# Replacements in a minibinder against a response regulator receiver domain

The target was a response regulator receiver domain-containing protein from Comamonadaceae.

Target sequence: MNVLIVDDNVAAADLLQELLTLQDHTARCAYTAQQAMDAAAVEHFDAALIDLTLPDFPGTEVARRLRSATGEGSPKLLVAISGFSVEDAAGTGARELFNHHLQKPIDIAELTAILSSAPD

Starting binder: SPEMVAVLIALLNYLQSPDPAVEEQVPGVERELRRVERANRRRPRSPESEAEGRRIALAYTAIDAVRREAAELRRRQ

Predicted structure:
């Protein structure tokens, strides 16, 4: 899969990118919500891993904008990443935006299963 | 390499959930990384060995980030 990683922790994002590459995925890092929107505007992604807490605007808004985009540019698989439980992150419809939610620290085996089982 | 994957996962876990106790584990992770680095240097230059070299460099950068975060966390306590 071609994966967009959205996380303001640069070192964590870069490590995750490399781990996905070792699993035969391709990945691009965006370290702000705006960088994520810019990347999605010019490149197709099969999936996006979105940290809900970002420096400019929330990851839920990134997900909302990606879901609102028409055509082939929208990732079909959106995964929320948070330091809090899924219940705390899903207060206002965030559950409907994301296919999966992962709590930090990310279980790489779980992420791998999500990326391997996604319908295309 | 599996050793490289284990190093990367360990560093990612700390960066995503910082814990001062992980700082005690860093020397062991760094020693394993140096072992992987020496093994990769013995290999013929190839796309695979160059990719592994980039992963090794990323891991050293991540170790520095882990140490900085651990030191910051200790200062706040």
């Amino acid at each position: 899969m071609n994966v967009l990683i959205v996380d303001d922790n640069v070192a964590a994002a870069d490590l995750l990118q490399e781990l996905l590459t070792l699993q035969d995925h391709t990945a691009r890092c965006a370290y702000t919500a705006q960088q994520a929107m810019d990347a999605a505007a010019v490149e197709h992604f099969d999936a996006a891993l979105i940290d809900l807490t970002l420096p400019d605007f929330p990851g839920t808004e990134v997900a909302r904008r990606l879901r609102s985009a028409t055509g082939e540019g929208s990732p079909k698989l959106l995964v929320a990443i948070s330091g809090f439980s899924v219940e705390d992150a899903a207060g206002t419809g965030a559950r409907e935006l994301f296919n999966h939610h992962l709590q930090k620290p990310i279980d790489i085996a779980e992420l791998t299963a999500i990326l391997s089982s996604a319908p295309d | 390499s599996p050793e490289m994957v284990a190093v990367l996962i360990a560093l990612l876990n700390y960066l995503q959930s910082p814990d001062p106790a992980v700082e005690e584990q860093v020397p062991g992770v760094e020693r394993e990384l140096r072992r992987v680095e020496r093994a990769n240097r013995r290999r013929p230059r190839s796309p695979e060995s160059e990719a592994e070299g980039r992963r090794i460099a990323l891991a050293y950068t991540a170790i520095d980030a882990v140490r900085r975060e651990a030191a910051e966390l200790r200062r706040r306590q």

The site combined a largely hydrophobic helical surface (target Ala11, Ala12, Leu15, Leu16, Leu19, Leu22 and Ile108), acidic Asp14 and Glu18, and loop residues Asn9, Lys104, Pro105 and Ile106. The binder faced it with its first and third helices. All structures and outcomes were computational predictions, with nothing measured experimentally.

## Leucine 12 to tryptophan

Binder Leu12, in the first helix, touched target Ala12 and Leu15. Tryptophan left predicted binding about level and was not kept. It added target Leu16, Leu19, Ile106 and Ile108 and a hydrogen bond to the Ala12 backbone, while binder Asn13 lost target Pro105.

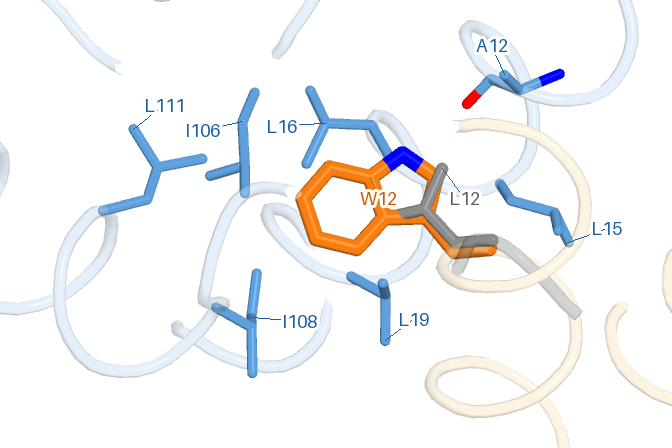
Leucine 12 (gray) to tryptophan (orange), with target residues including Ala12, Leu16 and Ile106 (blue). These views use one predicted model apiece and draw its polar contacts as dashes; the text goes by what most predictions agree on, which may be fewer bonds.

## Leucine 8 to methionine

One turn earlier, binder Leu8 rested against target Leu19. Methionine gave a predicted gain, and this mutant became the current lead. Its flexible chain also reached target Leu15 and Glu18, which may explain the advantage.

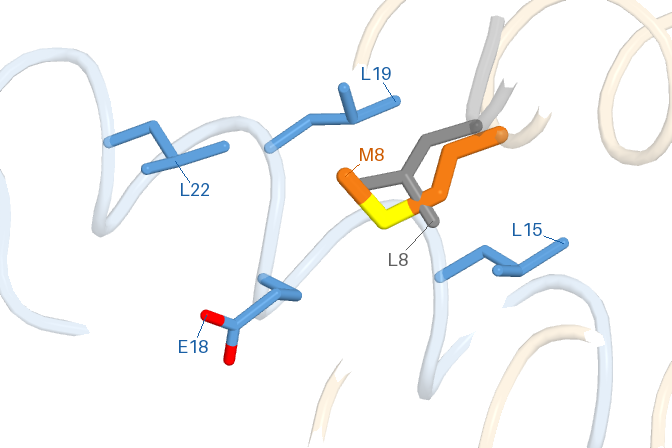
Leucine 8 to methionine, with target Leu15, Glu18 and Leu19.

## Arginine 55 to methionine

Binder Arg55, in the third helix, lay against target Leu22 and formed a salt bridge with Glu18. Methionine was expected to reduce affinity. It touched both residues, suggesting that the missing charge mattered.

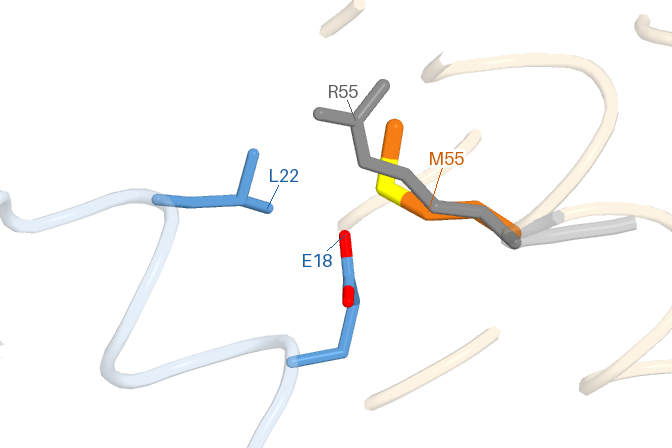
Arginine 55 to methionine, with target Glu18 and Leu22.

## Leucine 15 to lysine

Binder Leu15, in the first helix, covered target Ala11 and Ala12, and its backbone hydrogen-bonded to target Asn9. Lysine caused a large predicted loss. Those contacts persisted, so the likely cost was placing a charge against nonpolar alanines.

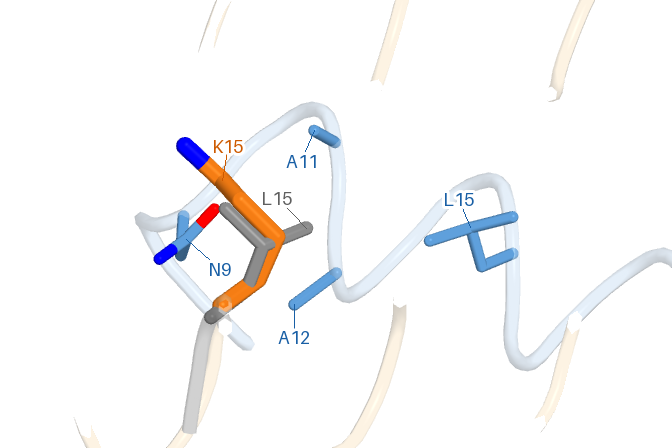
Leucine 15 to lysine, with target Asn9, Ala11 and Ala12.

## Isoleucine 9 to tryptophan, leucine 58 to methionine

Binder Ile9 (first helix) met target Leu19, while binder Leu58 (third helix) met target Asp14, Leu15 and Glu18. The mutant underperformed in silico. Methionine kept its partners and tryptophan added target Ile108, but binder Leu15 lost its hydrogen bond to target Asn9, a possible cause.

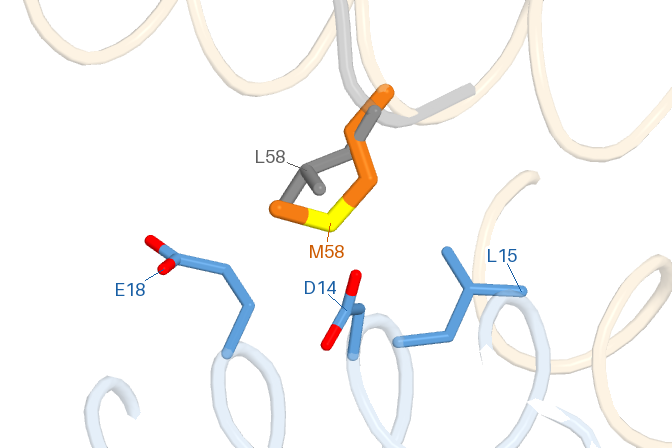
Leucine 58 to methionine, with target Asp14, Leu15 and Glu18.

## Leucine 11 to threonine, arginine 55 to phenylalanine

Binder Leu11 only grazed target Leu15, whereas binder Arg55 paired with target Glu18. The calculation strongly disfavored these replacements. No reliable bound arrangement emerged, leaving no contacts to interpret, although phenylalanine could not have supplied the salt bridge.

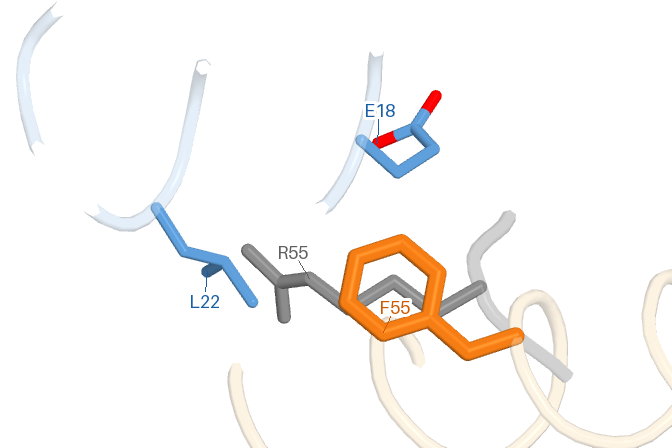
Arginine 55 to phenylalanine, with target Glu18 and Leu22.

## Serine 17 to threonine, glutamine 25 to glutamate

Binder Ser17, in a loop, touched target Pro105; Gln25, in the binder's second helix, had no stable partner. Predicted affinity hardly moved, and neither replacement was kept. Threonine preserved the proline contact, and glutamate remained unengaged.

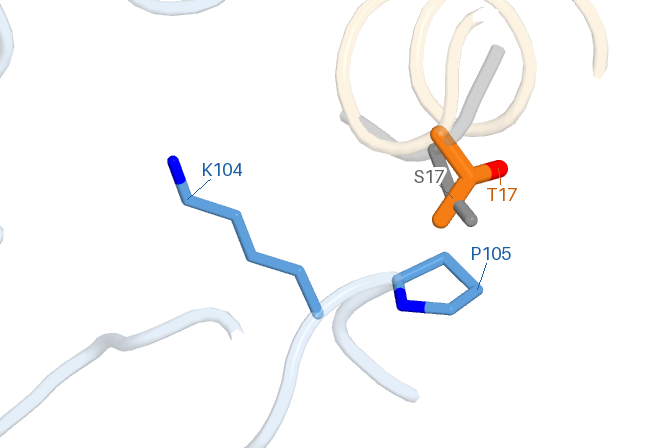
Serine 17 to threonine, with target Lys104 and Pro105.

## Isoleucine 9 to tryptophan

Binder Ile9, against target Leu19, was now replaced alone. The mutant was predicted to bind more weakly. Tryptophan added target Ile106 and Ile108, but the backbone hydrogen bond to target Asn9 disappeared again, suggesting that the bulky ring shifted the helix.

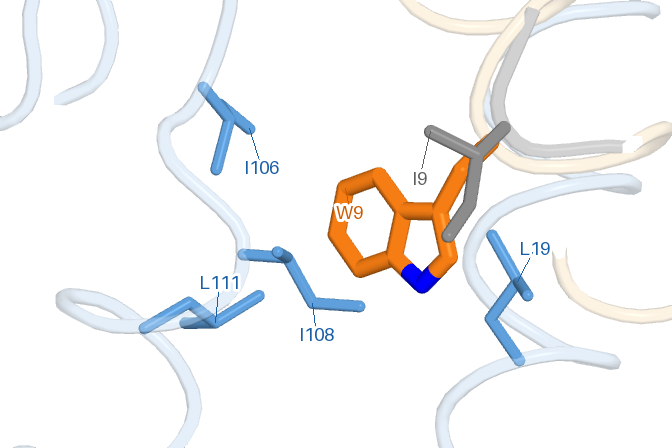
Isoleucine 9 to tryptophan, with target Leu19, Ile106 and Ile108.

## Arginine 55 to alanine, glutamate 69 to aspartate

Binder Arg55 engaged target Glu18 and Leu22; binder Glu69, further along the third helix, made no lasting contact. A predicted loss followed. Aspartate found no partner, and alanine touched only Glu18, plausibly costing both charge pairing and hydrophobic cover.

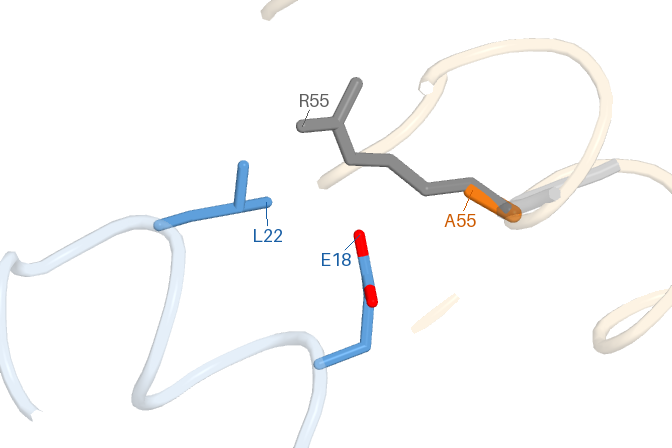
Arginine 55 to alanine, with target Glu18 and Leu22.

## Methionine 8 to leucine, glutamate 69 to glutamine

Binder Met8 spanned target Leu15, Glu18 and Leu19, while binder Glu69 was unengaged. This mutant outperformed the current lead in silico and took its place. Leucine retained only target Leu19, and glutamine hydrogen-bonded to target Asn9. Since Gln69 was now the sole difference from the start, it accounted for the advance over that design, probably through this bond.

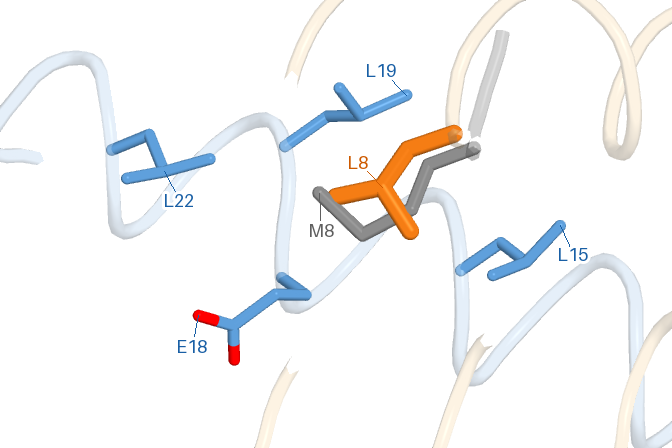
Methionine 8 to leucine, with target Leu15, Glu18 and Leu19.

## Asparagine 13 to histidine, glutamine 69 to methionine

Binder Asn13, in the first helix, leaned on target Pro105, and binder Gln69 bonded to target Asn9. The replacements were expected to reduce affinity. Histidine gained a hydrogen bond to the target Ile106 backbone, but both bonds to Asn9 vanished, probably outweighing it.

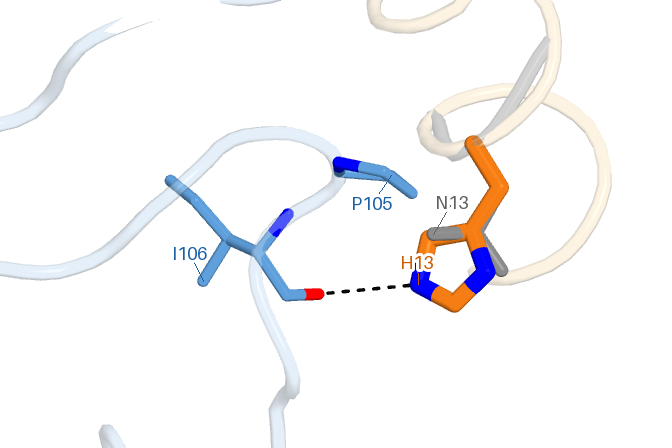
Asparagine 13 to histidine, with target Pro105 and Ile106.

## Leucine 8 to methionine, leucine 15 to alanine

Binder Leu8 touched target Leu19, and binder Leu15 covered target Ala11, Ala12 and Leu15. The calculation disfavored the pair. Methionine regained its wider reach, but alanine covered only Ala12, and binder Ile9 lost target Ile108. Because methionine alone had been favored, alanine was the likelier cause.

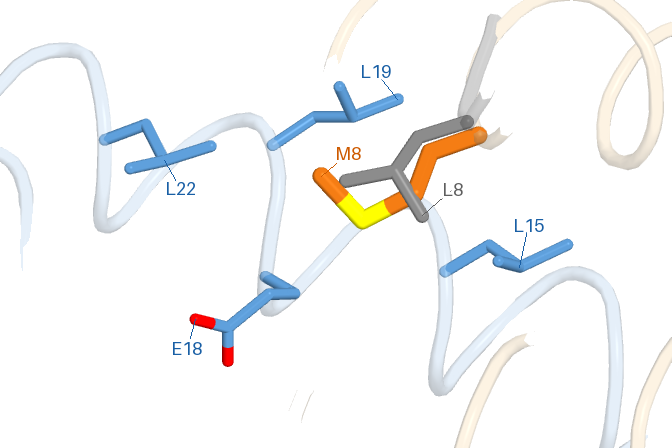
Leucine 8 to methionine, with target Leu15, Glu18 and Leu19.

## Glutamate 3 to proline, serine 17 to threonine

Neither binder Glu3, near the start of the first helix, nor Ser17 consistently touched the target in the current lead. The mutant was predicted to bind more tightly, and both replacements were carried forward. Proline stayed unengaged and threonine merely brushed target Pro105, so the contacts did not explain the result.

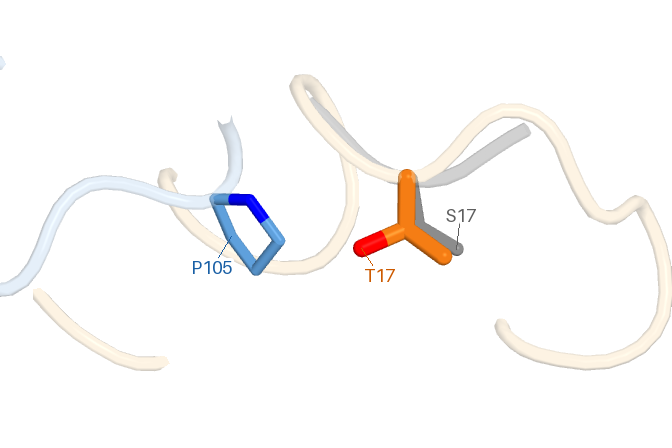
Serine 17 to threonine, with target Pro105.

## Asparagine 13 to serine

Binder Asn13 sat against target Pro105. Serine was roughly neutral in silico and was not adopted. It scarcely reached the proline, suggesting that this contact contributed little.

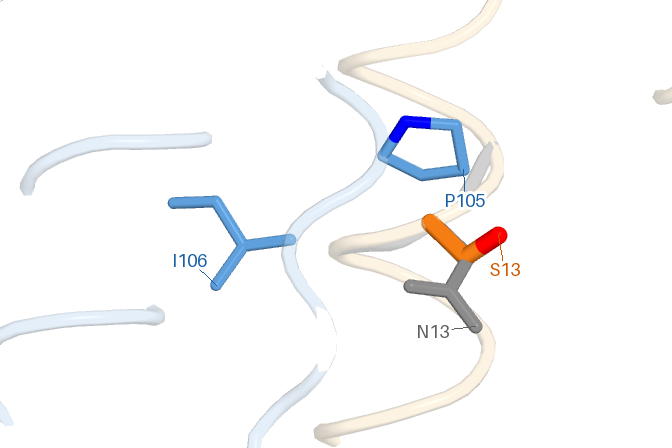
Asparagine 13 to serine, with target Pro105 and Ile106.

## Leucine 58 to methionine

Binder Leu58 lay across target Asp14, Leu15 and Glu18. With methionine alone, predicted affinity held steady, and the current lead stood. The Asp14 contact dropped away and was apparently dispensable.

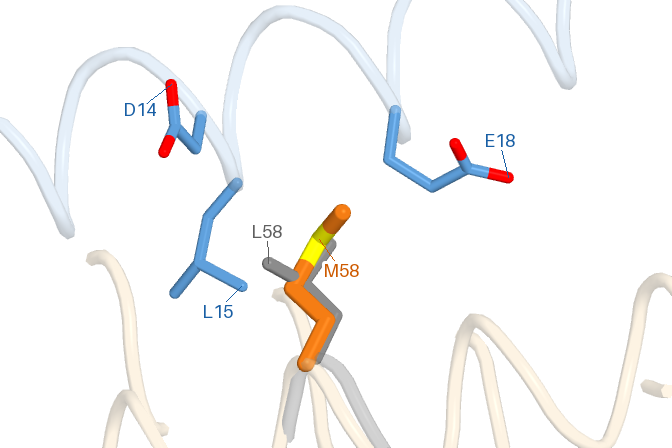
Leucine 58 to methionine, with target Asp14, Leu15 and Glu18.

## Leucine 12 to tyrosine, glutamine 16 to aspartate

Binder Leu12 touched target Ala12 and Leu15; binder Gln16 lay along target Lys104, Pro105 and Ile106, hydrogen-bonding to the Ile106 backbone. The predicted loss was large. Tyrosine spread further, and aspartate formed a salt bridge with target Lys104 and a hydrogen bond to Asn9. However, it approached target Asp7 and Asp51 and gave up the Ile106 bond, while binder Gln69 lost its own. Charge repulsion and the lost bonds probably contributed, though neither replacement was tested alone.

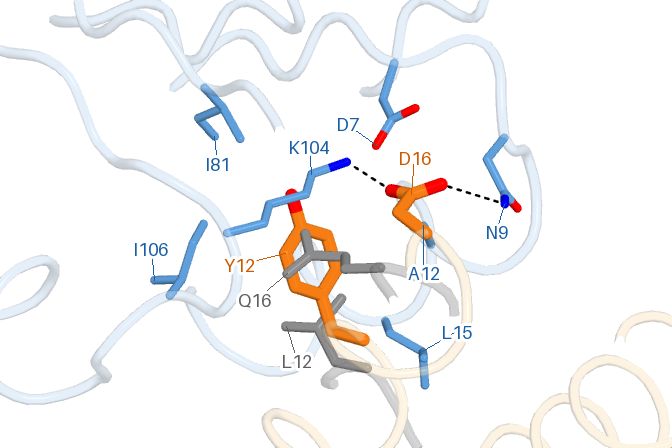
Leucine 12 to tyrosine and glutamine 16 to aspartate, with target Asp7, Asn9, Lys104 and Ile106.

## Asparagine 13 to glutamate, leucine 15 to valine

Binder Asn13 met target Pro105, and binder Leu15 covered target Ala11 and Ala12. The calculation showed no clear preference, so neither replacement was kept. Both preserved those contacts. Binder Leu8 and Leu12 gained hydrophobic partners, perhaps offsetting a lost bond between binder Gln69 and target Asn9.

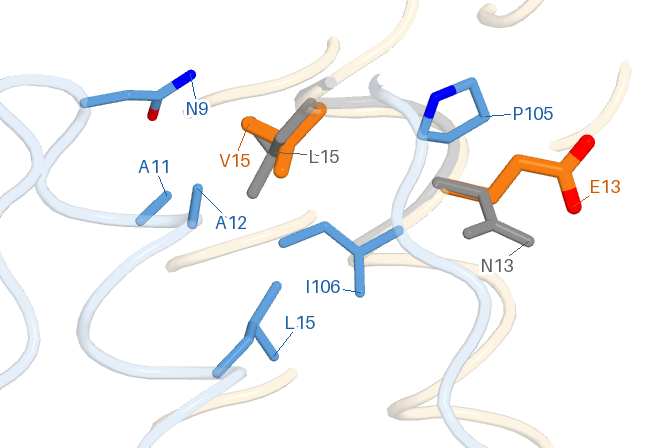
Asparagine 13 to glutamate and leucine 15 to valine, with target Ala11, Ala12 and Pro105.

## The design with Pro3, Thr17 and Gln69

The best design far outperformed the start in silico and had a confidently modelled interface. It carried glutamate 3 to proline, serine 17 to threonine and glutamate 69 to glutamine.

Final binder: SPPMVAVLIALLNYLQTPDPAVEEQVPGVERELRRVERANRRRPRSPESEAEGRRIALAYTAIDAVRRQAAELRRRQ

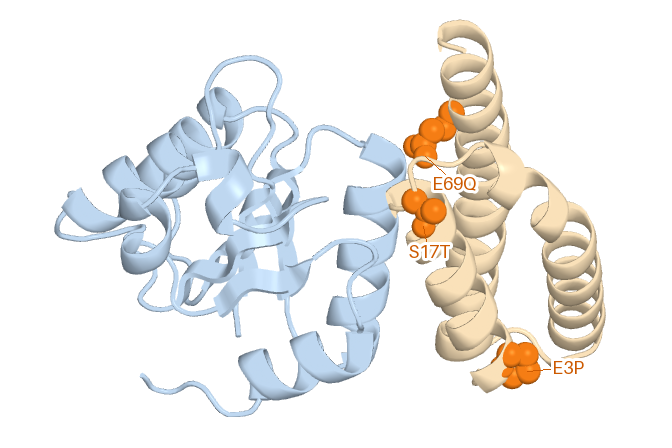
The final complex, with the target pale blue, the binder pale orange and the replaced side chains as orange spheres.

## What the predictions favored

The predictions favored aliphatic side chains at binder positions 8, 9, 12, 15 and 58 over the target's helical surface, alongside Ala62, which was never varied. Methionine suited position 8 and was tolerated at 58, while position 15 accepted leucine or valine. Around this core, the favored polar links were binder Arg55 to target Glu18, binder Gln16 to the target Ile106 backbone, and binder Gln69 and the position 15 backbone to target Asn9.

The calculations argued against tryptophan at 9, lysine at 15 and uncharged residues at 55. On the weaker evidence of paired replacements, they also discouraged alanine at 15 and aspartate at 16. Extra contacts from large aromatic rings brought no predicted gain.